Target, a DNA modification methylase from Micrococcaceae (possibly just one domain of it): MLAACSGAPEEDTYAIANGVNAEVGGIEVRSLLVVSAAESEPGRVLGTLFNRSQEPVEVTIADPDDKVSVAVKGDSSHEFDTNPAILESVEDIPGSRVTLTISAGPDSQELQVPVLDGTLEAYRPYLPLR

Starting antibody Fv: VH: QVQLQESGPGLVKPSETLSLTCTVSGFSVSKYDWHWVRQAPGKGLEWLGVILLGGRTAYNTPFTSRLTISVDTSKNQFSLKLSSVTAADTAVYYCARYDDEDFDHWGQGTLVTVSS VL: EIVLTQSPDFQSVTPKEKVTITCRASQSVSNYLHWYQQKPDQSPKLLIKHTSQSVSGIPSRFSGSGSGTDFTLTINSLEAEDAATYYCQQSVGLPLTFGQGTKLEIK

This is the structural model for those sequences.
Amino acid sequence: MLAACSGAPEEDTYAIANGVNAEVGGIEVRSLLVVSAAESEPGRVLGTLFNRSQEPVEVTIADPDDKVSVAVKGDSSHEFDTNPAILESVEDIPGSRVTLTISAGPDSQELQVPVLDGTLEAYRPYLPLR
Amino acid sequence: QVQLQESGPGLVKPSETLSLTCTVSGFSVSKYDWHWVRQAPGKGLEWLGVILLGGRTAYNTPFTSRLTISVDTSKNQFSLKLSSVTAADTAVYYCARYDDEDFDHWGQGTLVTVSS
Amino acid sequence: EIVLTQSPDFQSVTPKEKVTITCRASQSVSNYLHWYQQKPDQSPKLLIKHTSQSVSGIPSRFSGSGSGTDFTLTINSLEAEDAATYYCQQSVGLPLTFGQGTKLEIK
């Protein structure tokens, strides 16, 4: 049963859906992922940022063409599912990964972030259109 | 100069399929996302769905089982089919282009009445 | 689904006065909030995009402001031709949704 069996281990499915974890300076990044409809379409950032430091930190998430910035208060978090951040054009297709640079003050790191298909029902509430 | 024009029957019987076509002038239908929006008499605007670049579609939840949006690139048109209609589907139907995150071009609208 | 609630539903206004219409979103839409004007028997026309960005061909008396969940469309010095119904619309995700509309009439 190909569709029902989807034979693949659930771990592989969860890896695509779970997003990427990372630490950049004093910011913990959890389950970072992007929802988009197609190549060169807008991408909605999902995931959570935790600021483990006592000072506010401006976090920038950027691809080569676009960036979004968010200020995260000291000892606090920022959840993207209810606080929209949209990259204007994500060049990578759903099912692949986009390279994003995460910056927190002087620290930065490149991450390979999954791009999810926003036309699927589960992700549709997060799909921006161009 | 972009122009959108809806066409199709203005009267449809209950339980039948409402079918409309939007003819696009001034741009290639294959270059944009195309939407259908409707407005019941005296009521507000209701988004029905979209056909995206590459042909994938997304429909508003109440319509997922009844709505089909498609593109005919040879005629530079896109279309709507809404099956199993009732009187509640009586509305003015607009086709619209979505660009830069808003609806910048609309057709003139066509009233479809669902009545015996 | 993001619900947009406009206020007021209806307003009878005098030319030359300042008019404000509000739109409240059920969750943050950041600045992805747009305004349309619809005159009787006409299709909607875009007035303001991304909360406050002007649109070519739209009179400067129309302006928008707000962020997150609370937005305002302002018409400075109302003209008779501004009698219409006004809608807000969010573009952060599907389904795309509109406010219920605010009808302005001239006294």
């Amino acid at each position: 049963m190909l569709a029902a069996c989807s034979g693949a281990p659930e771990e592989d499915t969860y890896a695509i859906a779970n997003g990427v974890n990372a630490e950049v300076g004093g910011i913990e990044v959890r389950s970072l992922l992007v929802v988009s409809a197609a190549e060169s379409e807008p991408g909605r950032v999902l995931g959570t940022l935790f600021n483990r430091s006592q000072e506010p930190v401006e976090v920038t998430i950027a691809d080569p063409d676009d960036k979004v910035s968010v200020a995260v208060k000291g000892d606090s978090s920022h959840e993207f599912d209810t606080n929209p951040a949209i990259l204007e054009s994500v060049e990578d297709i759903p099912g692949s990964r986009v390279t994003l640079t995460i910056s927190a003050g002087p620290d930065s790191q490149e991450l390979q972030v999954p791009v999810l298909d926003g036309t699927l029902e589960a992700y549709r509430p997060y799909l921006p259109l161009r | 100069q972009v122009q959108l024009q809806e066409s199709g029957p203005g009267l449809v019987k209950p339980s039948e399929t409402l079918s409309l076509t939007c003819t696009v002038s001034g741009f290639s239908v294959s270059k944009y996302d195309w939407h259908w929006v409707r407005q019941a008499p005296g009521k507000g605007l209701e988004w029905l769905g979209v056909i995206l670049l590459g042909g994938r579609t997304a429909y508003n939840t109440p319509f997922t089982s009844r709505l089909t949006i498609s593109v005919d690139t040879s005629k530079n048109q896109f279309s709507l089919k809404l099956s199993s209609v009732t009187a509640a589907d009586t509305a003015v139907y607009y086709c619209a282009r979505y660009d830069d995150e808003d609806f910048d071009h609309w057709g003139q609208g066509t009233l479809v009445t669902v009545s015996s | 689904e993001i619900v947009l609630t406009q206020s007021p539903d209806f307003q009878s206004v005098t030319p030359k006065e300042k008019v404000t219409i509000t739109c409240r979103a059920s969750q943050s839409v950041s600045n992805y909030l747009h305004w349309y004007q619809q005159k009787p028997d006409q299709s909607p026309k875009l007035l303001i995009k991304h909360t406050s960005q002007s649109v070519s061909g739209i009179p400067s008396r129309f302006s928008g402001s707000g962020s997150g969940t609370d937005f305002t469309l302002t018409i400075n010095s109302l003209e008779a031709e501004d009698a219409a119904t006004y809608y807000c619309q969010q573009s952060v995700g599907l389904p795309l949704t509109f406010g219920q509309g605010t009808k302005l009439e001239i006294k």

Numbering runs sequentially along each chain rather than by an antibody scheme. Antibody residues are marked VH or VL, and unmarked residues belong to the target. All structures and outcomes here are computed, so each verdict reflects a predicted interface and not a measured affinity.

The site is mostly loops, plus a helical turn at R124 to Y126. VH meets the end of the target chain at L129 and R130, and its CDR-H2 also reaches A37, D117, T119 and R124. VL covers P84 and I86, with CDR-L3 extending along R124, L127 and L129. Each round is compared with the parent, meaning the best design so far.

## Round 1: VL S28W and VL L94Y

VL S28 in CDR-L1 only grazes T82 and P84. VL L94 in CDR-L3 lies against R124, L127 and L129 and shares a backbone hydrogen bond with R124.

The variant underperforms badly in silico and is dropped. It has no reliable pose, so there are no new contacts to read. Both substitutions add bulk, and crowding at the already engaged VL 94 is plausible, but either could be responsible.

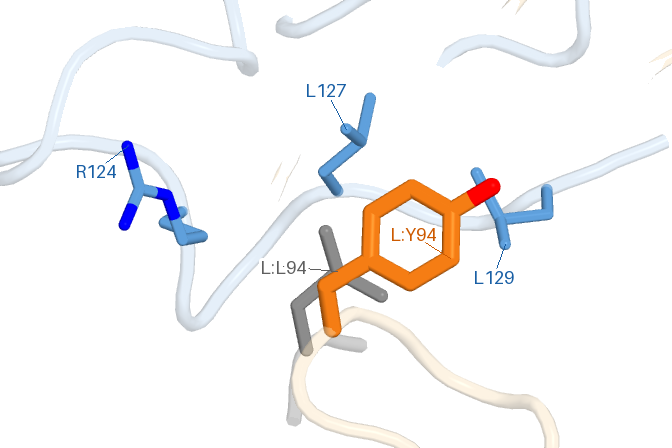
VL L94Y laid onto the parent's pose, with the old side chain in gray, the new one in orange and target residues R124, L127 and L129 in blue. In every panel, a dashed line is a polar contact in that particular model; the discussion ignores those that don't recur across predictions.

## Round 2: VH Y98V and VL G93F

In CDR-H3, VH Y98 rests on L129. VL G93 in CDR-L3 makes only glancing contact with R124 through L127.

By the model, this pair is far less likely to bind, and the parent stands. The complex cannot be placed with confidence. Valine may fall short of L129, or a rigid phenyl ring may not fit where glycine was, and the round cannot separate these explanations.

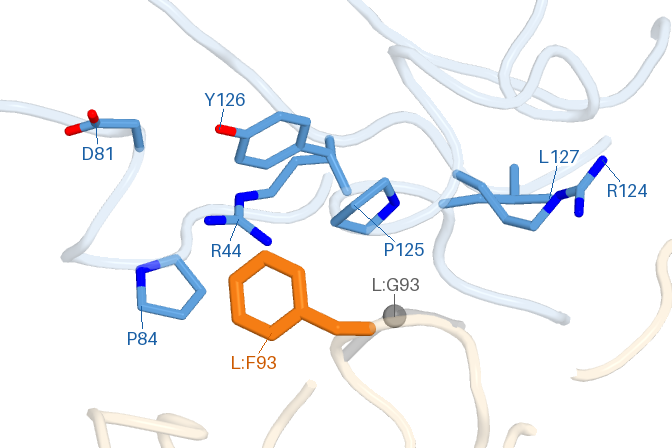
VL G93F laid onto the parent's pose, near R44, D81, P84 and R124 to L127.

## Round 3: VH L52N and VL S30G

VH L52 in CDR-H2 brushes A37, T119 and L129, while VL S30 in CDR-L1 sits against P84.

The predicted effect is strongly negative, so neither is kept. Without a dependable pose, the cause is a guess. Asparagine could put a polar amide too near the nonpolar L129, and glycine could give up the P84 contact while loosening its loop.

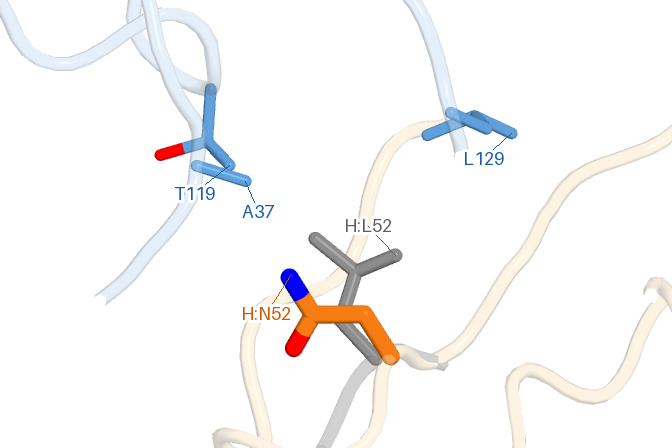
VH L52N overlaid on the parent's pose, beside A37, T119 and L129.

## Round 4: VL Y32T and VL L94Y

VL Y32 in CDR-L1 leans on I86. VL L94 is still the leucine contacting R124, L127 and L129.

This combination also falls far behind the parent in silico, with no trustworthy pose, and is discarded. Both variants carrying VL L94Y have fared poorly, which casts suspicion on it without isolating it. Threonine may also be too short to cover I86.

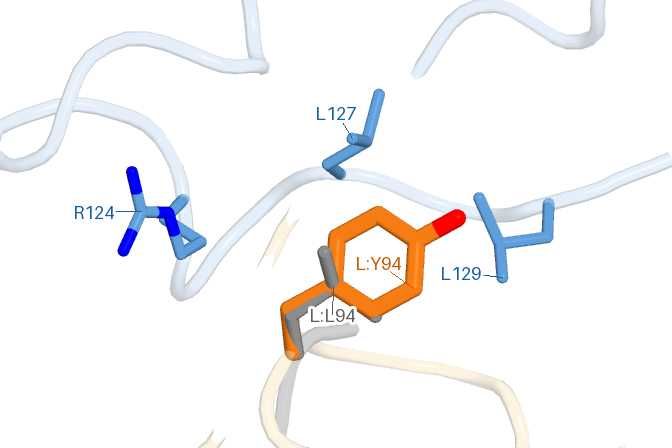
VL L94Y superimposed on the parent's pose, with R124, L127 and L129.

## Round 5: VH D100Q and VH E101D

These neighboring CDR-H3 acids each form a backbone-to-backbone hydrogen bond with R130.

The model rates the variant much less likely to bind, leaving the parent unchanged. No clear binding arrangement emerges. Backbone bonds could in principle survive both substitutions, so the old contacts do not explain the result. A shifted loop or less negative charge near R130 might.

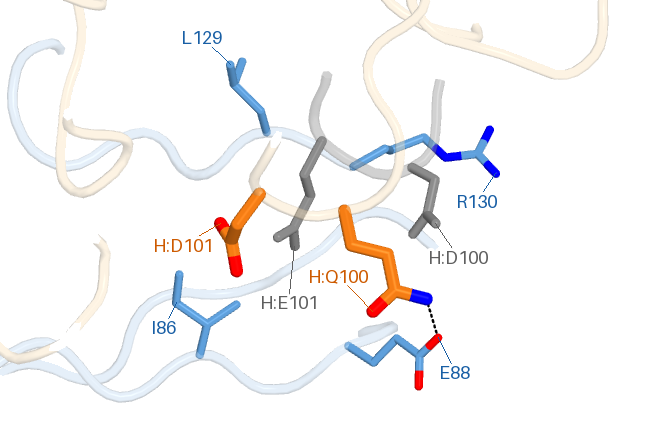
VH D100Q and VH E101D with I86, E88, L129 and R130.

## Round 6: VL L94W

Here the only residue changed is the CDR-L3 leucine that meets R124, L127 and L129.

The predicted effect is large and negative, and leucine stays. Although the pose is uncertain, the loss belongs to this one position. Every aromatic tried here has been part of a much poorer design, suggesting room for a branched aliphatic chain but not a large ring.

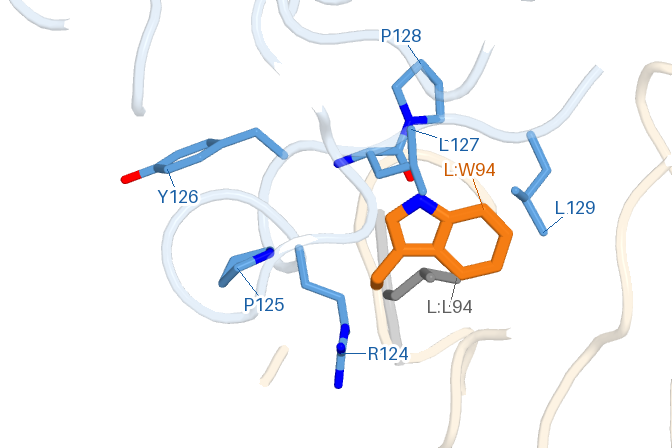
VL L94W laid onto the parent's pose, alongside R124 to L129.

## Round 7: VH L52Y

This substitution replaces the CDR-H2 leucine that lightly touches A37, T119 and L129.

Tyrosine underperforms by a wide margin in silico and is not retained. The model finds no convincing pose. Light contact evidently need not mean spare room: a preference for a moderately sized nonpolar residue would fit both this result and the asparagine variant.

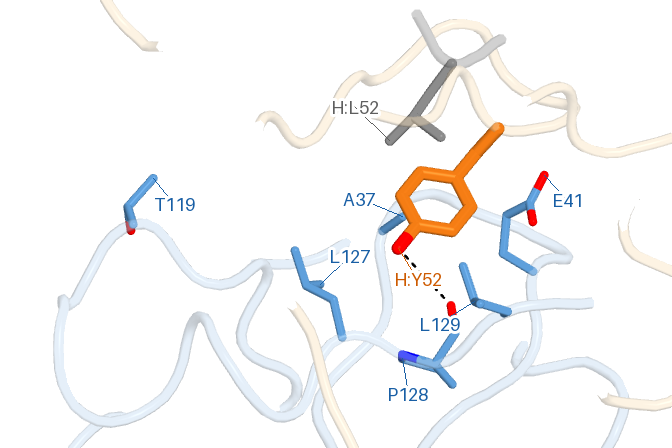
VH L52Y with A37, E41, T119 and L127 to L129.

## Round 8: VL L96Y

VL L96, toward the end of CDR-L3, touches L129.

Binding becomes far less likely, by the model, so the starting design remains the parent. New contacts cannot be assigned reliably. Since VH Y98 and VL L94 also converge on L129, an extra ring may overcrowd the area.

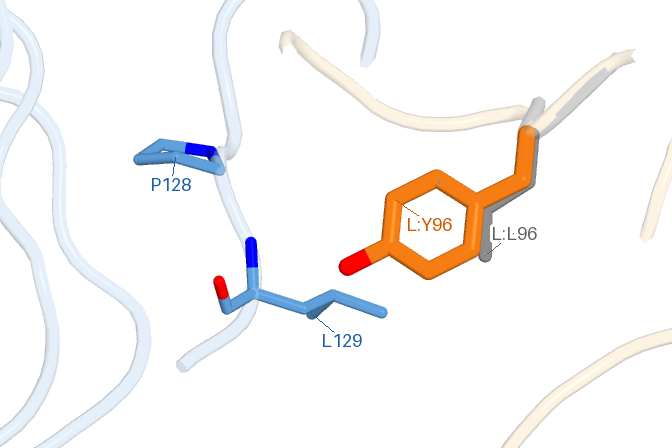
VL L96Y overlaid on the parent's pose, next to P128 and L129.

## Round 9: VL G93Q

With no side chain, VL G93 only skims R124, P125, Y126 and L127.

Glutamine greatly outperforms it in silico, and this variant becomes the parent. VL Q93 settles against P125 and Y126, and neighboring VL L94 gains both packing and a backbone hydrogen bond with P125. Meanwhile VH R56 trades its D117 salt bridge and its hydrogen bonds to A37 and T119 for a hydrogen bond to the D117 backbone.

The likely gain is a closer fit between CDR-L3 and the helical turn. Flexible, polar glutamine may manage this better than phenylalanine, although that was only tried alongside VH Y98V.

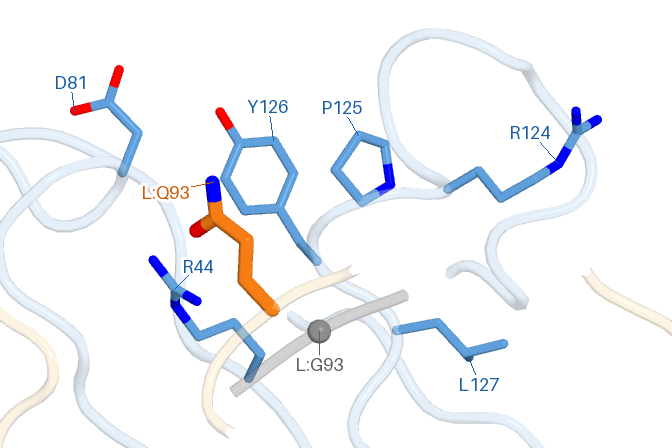
VL G93Q with R44, D81 and R124 to L127.

## Round 10: VH L53R and VH E101Y

Both original residues contact R130: VH L53 in CDR-H2 by packing, and VH E101 in CDR-H3 through a backbone hydrogen bond.

The predicted effect is positive, and both substitutions join VL G93Q in the parent. VH Y101 lies across L129 and R130 in place of the backbone bond. VH R53 still packs against R130, despite bringing like charges together. Elsewhere, the VL V92 backbone gains a hydrogen bond to R44, and VL L96 loses its packing with L129.

Aromatic coverage of the chain end may outweigh the repulsion, but neither substitution can be credited alone.

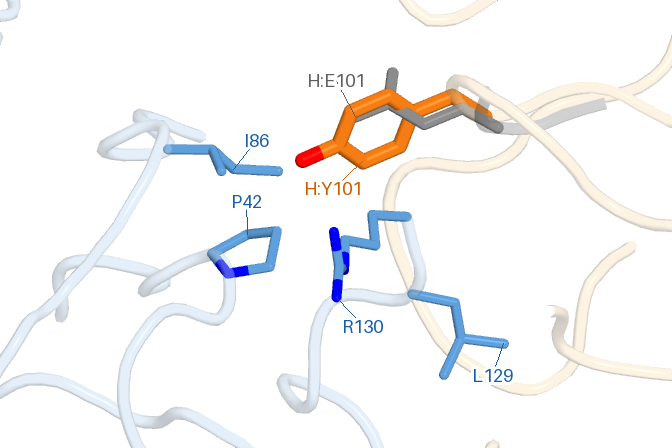
VH E101Y with P42, I86, L129 and R130.

## Round 11: VL V92Y

In this parent, VL V92 of CDR-L3 rests against P84 while its backbone bonds to R44, a strand residue.

The variant is much less likely to bind, by the model, so valine is kept. No pose is well supported. Tyrosine is probably too large beside P84 and could displace the loop that carries VL Q93 and VL L94.

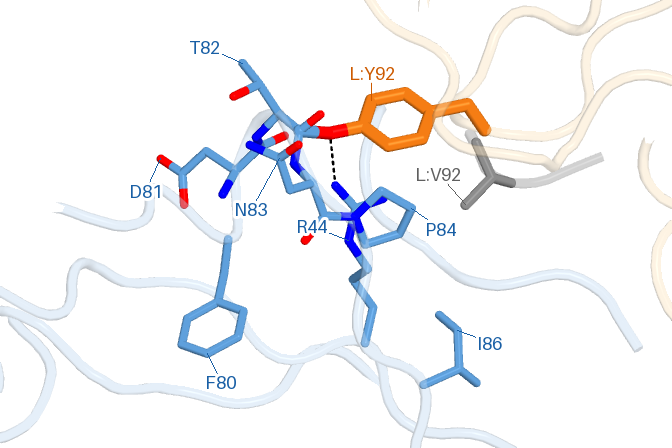
VL V92Y with R44, F80 to P84 and I86.

## Round 12: VH R56S and VL Y32W

VH R56 in CDR-H2 hydrogen-bonds to the backbones of D117 and G118, and VL Y32 covers I86.

In silico the pair underperforms heavily and is set aside. VH S56 makes no lasting target contact, while VL W32 still covers I86. VL L96 regains L129, but VL Q93 loses its packing with P125 and Y126. Serine presumably cannot span the gap that arginine bridged, though tryptophan may share the blame.

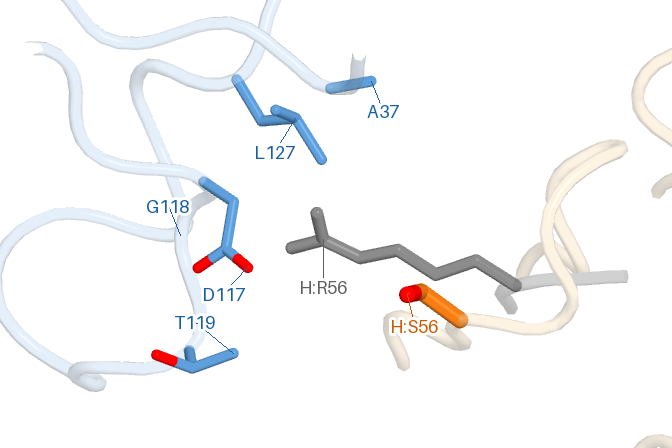
VH R56S with A37, D117, G118, T119 and L127.

## Round 13: VH R56A and VL V92A

Alanine replaces both VH R56, which bonds to D117 and G118, and VL V92, which contacts P84 and R44.

A strongly negative predicted effect leaves the parent in place. VL A92 keeps both of valine's contacts, whereas VH A56 has no stable partner. VL Y32 picks up P84 and VL L96 picks up L129, but VL Q93 slips off Y126. Two large losses now share the removal of VH R56, pointing to it as an anchor, although it was never changed alone.

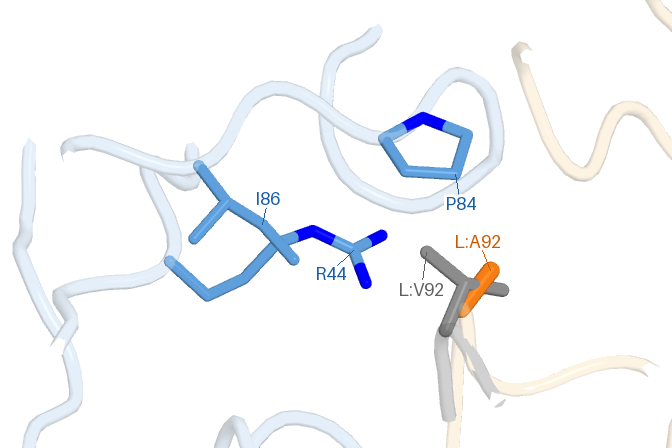
VL V92A with R44, P84 and I86.

## Round 14: VL S30V and VL Y32W

Within CDR-L1, VL S30 now only brushes P84, and VL Y32 sits on I86.

This variant underperforms in silico, though less severely than the other rejected ones, and is not carried forward. VL V30 packs against P84 and VL W32 retains I86, so the contacts do not explain the decline. Because VL Y32W also appeared in round 12, the milder loss here is consistent with VH R56S contributing there.

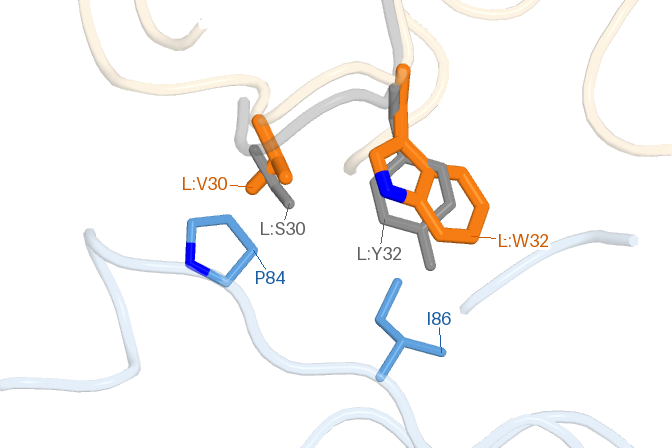
VL S30V and VL Y32W with P84 and I86.

## The resulting design

The best design overall carries VL G93Q, VH L53R and VH E101Y: VH: QVQLQESGPGLVKPSETLSLTCTVSGFSVSKYDWHWVRQAPGKGLEWLGVILRGGRTAYNTPFTSRLTISVDTSKNQFSLKLSSVTAADTAVYYCARYDDYDFDHWGQGTLVTVSS VL: EIVLTQSPDFQSVTPKEKVTITCRASQSVSNYLHWYQQKPDQSPKLLIKHTSQSVSGIPSRFSGSGSGTDFTLTINSLEAEDAATYYCQQSVQLPLTFGQGTKLEIK

It far outperforms the starting Fv in silico, and its interface is predicted with confidence.

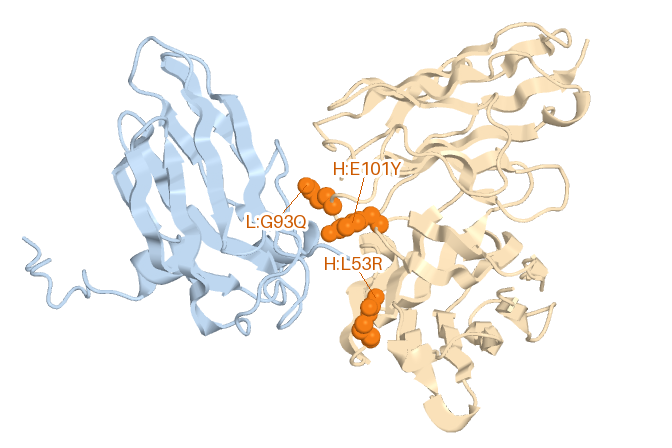
The whole final complex, with the target in pale blue, the Fv in pale orange and the side chains of VH R53, VH Y101 and VL Q93 as orange spheres.

## What this target wants

The predictions favor a closely fitted CDR-L3. That means compact VL V92 on P84 with its backbone bonded to R44, and flexible VL Q93 on P125 and Y126, also hydrogen-bonding to R44 in the final model. Aliphatic VL L94 completes the fit against P125 and L129, with VL Y32 of CDR-L1 covering I86.

In VH, they favor aromatic Y98 and Y101 around L129 and R130, nonpolar VH L52 beside L129, and a long hydrogen-bond donor, VH R56, reaching the D117 and G118 backbones. VH R53 is accommodated, but its own contribution is unknown.

The clearest thing to avoid is a large aromatic at VH 52, VL 92, VL 94 or VL 96, each of which sharply lowers predicted binding on its own. Shortening VH R56 or VH Y98, or changing VL Y32, also looks unfavorable, though that evidence comes only from paired substitutions.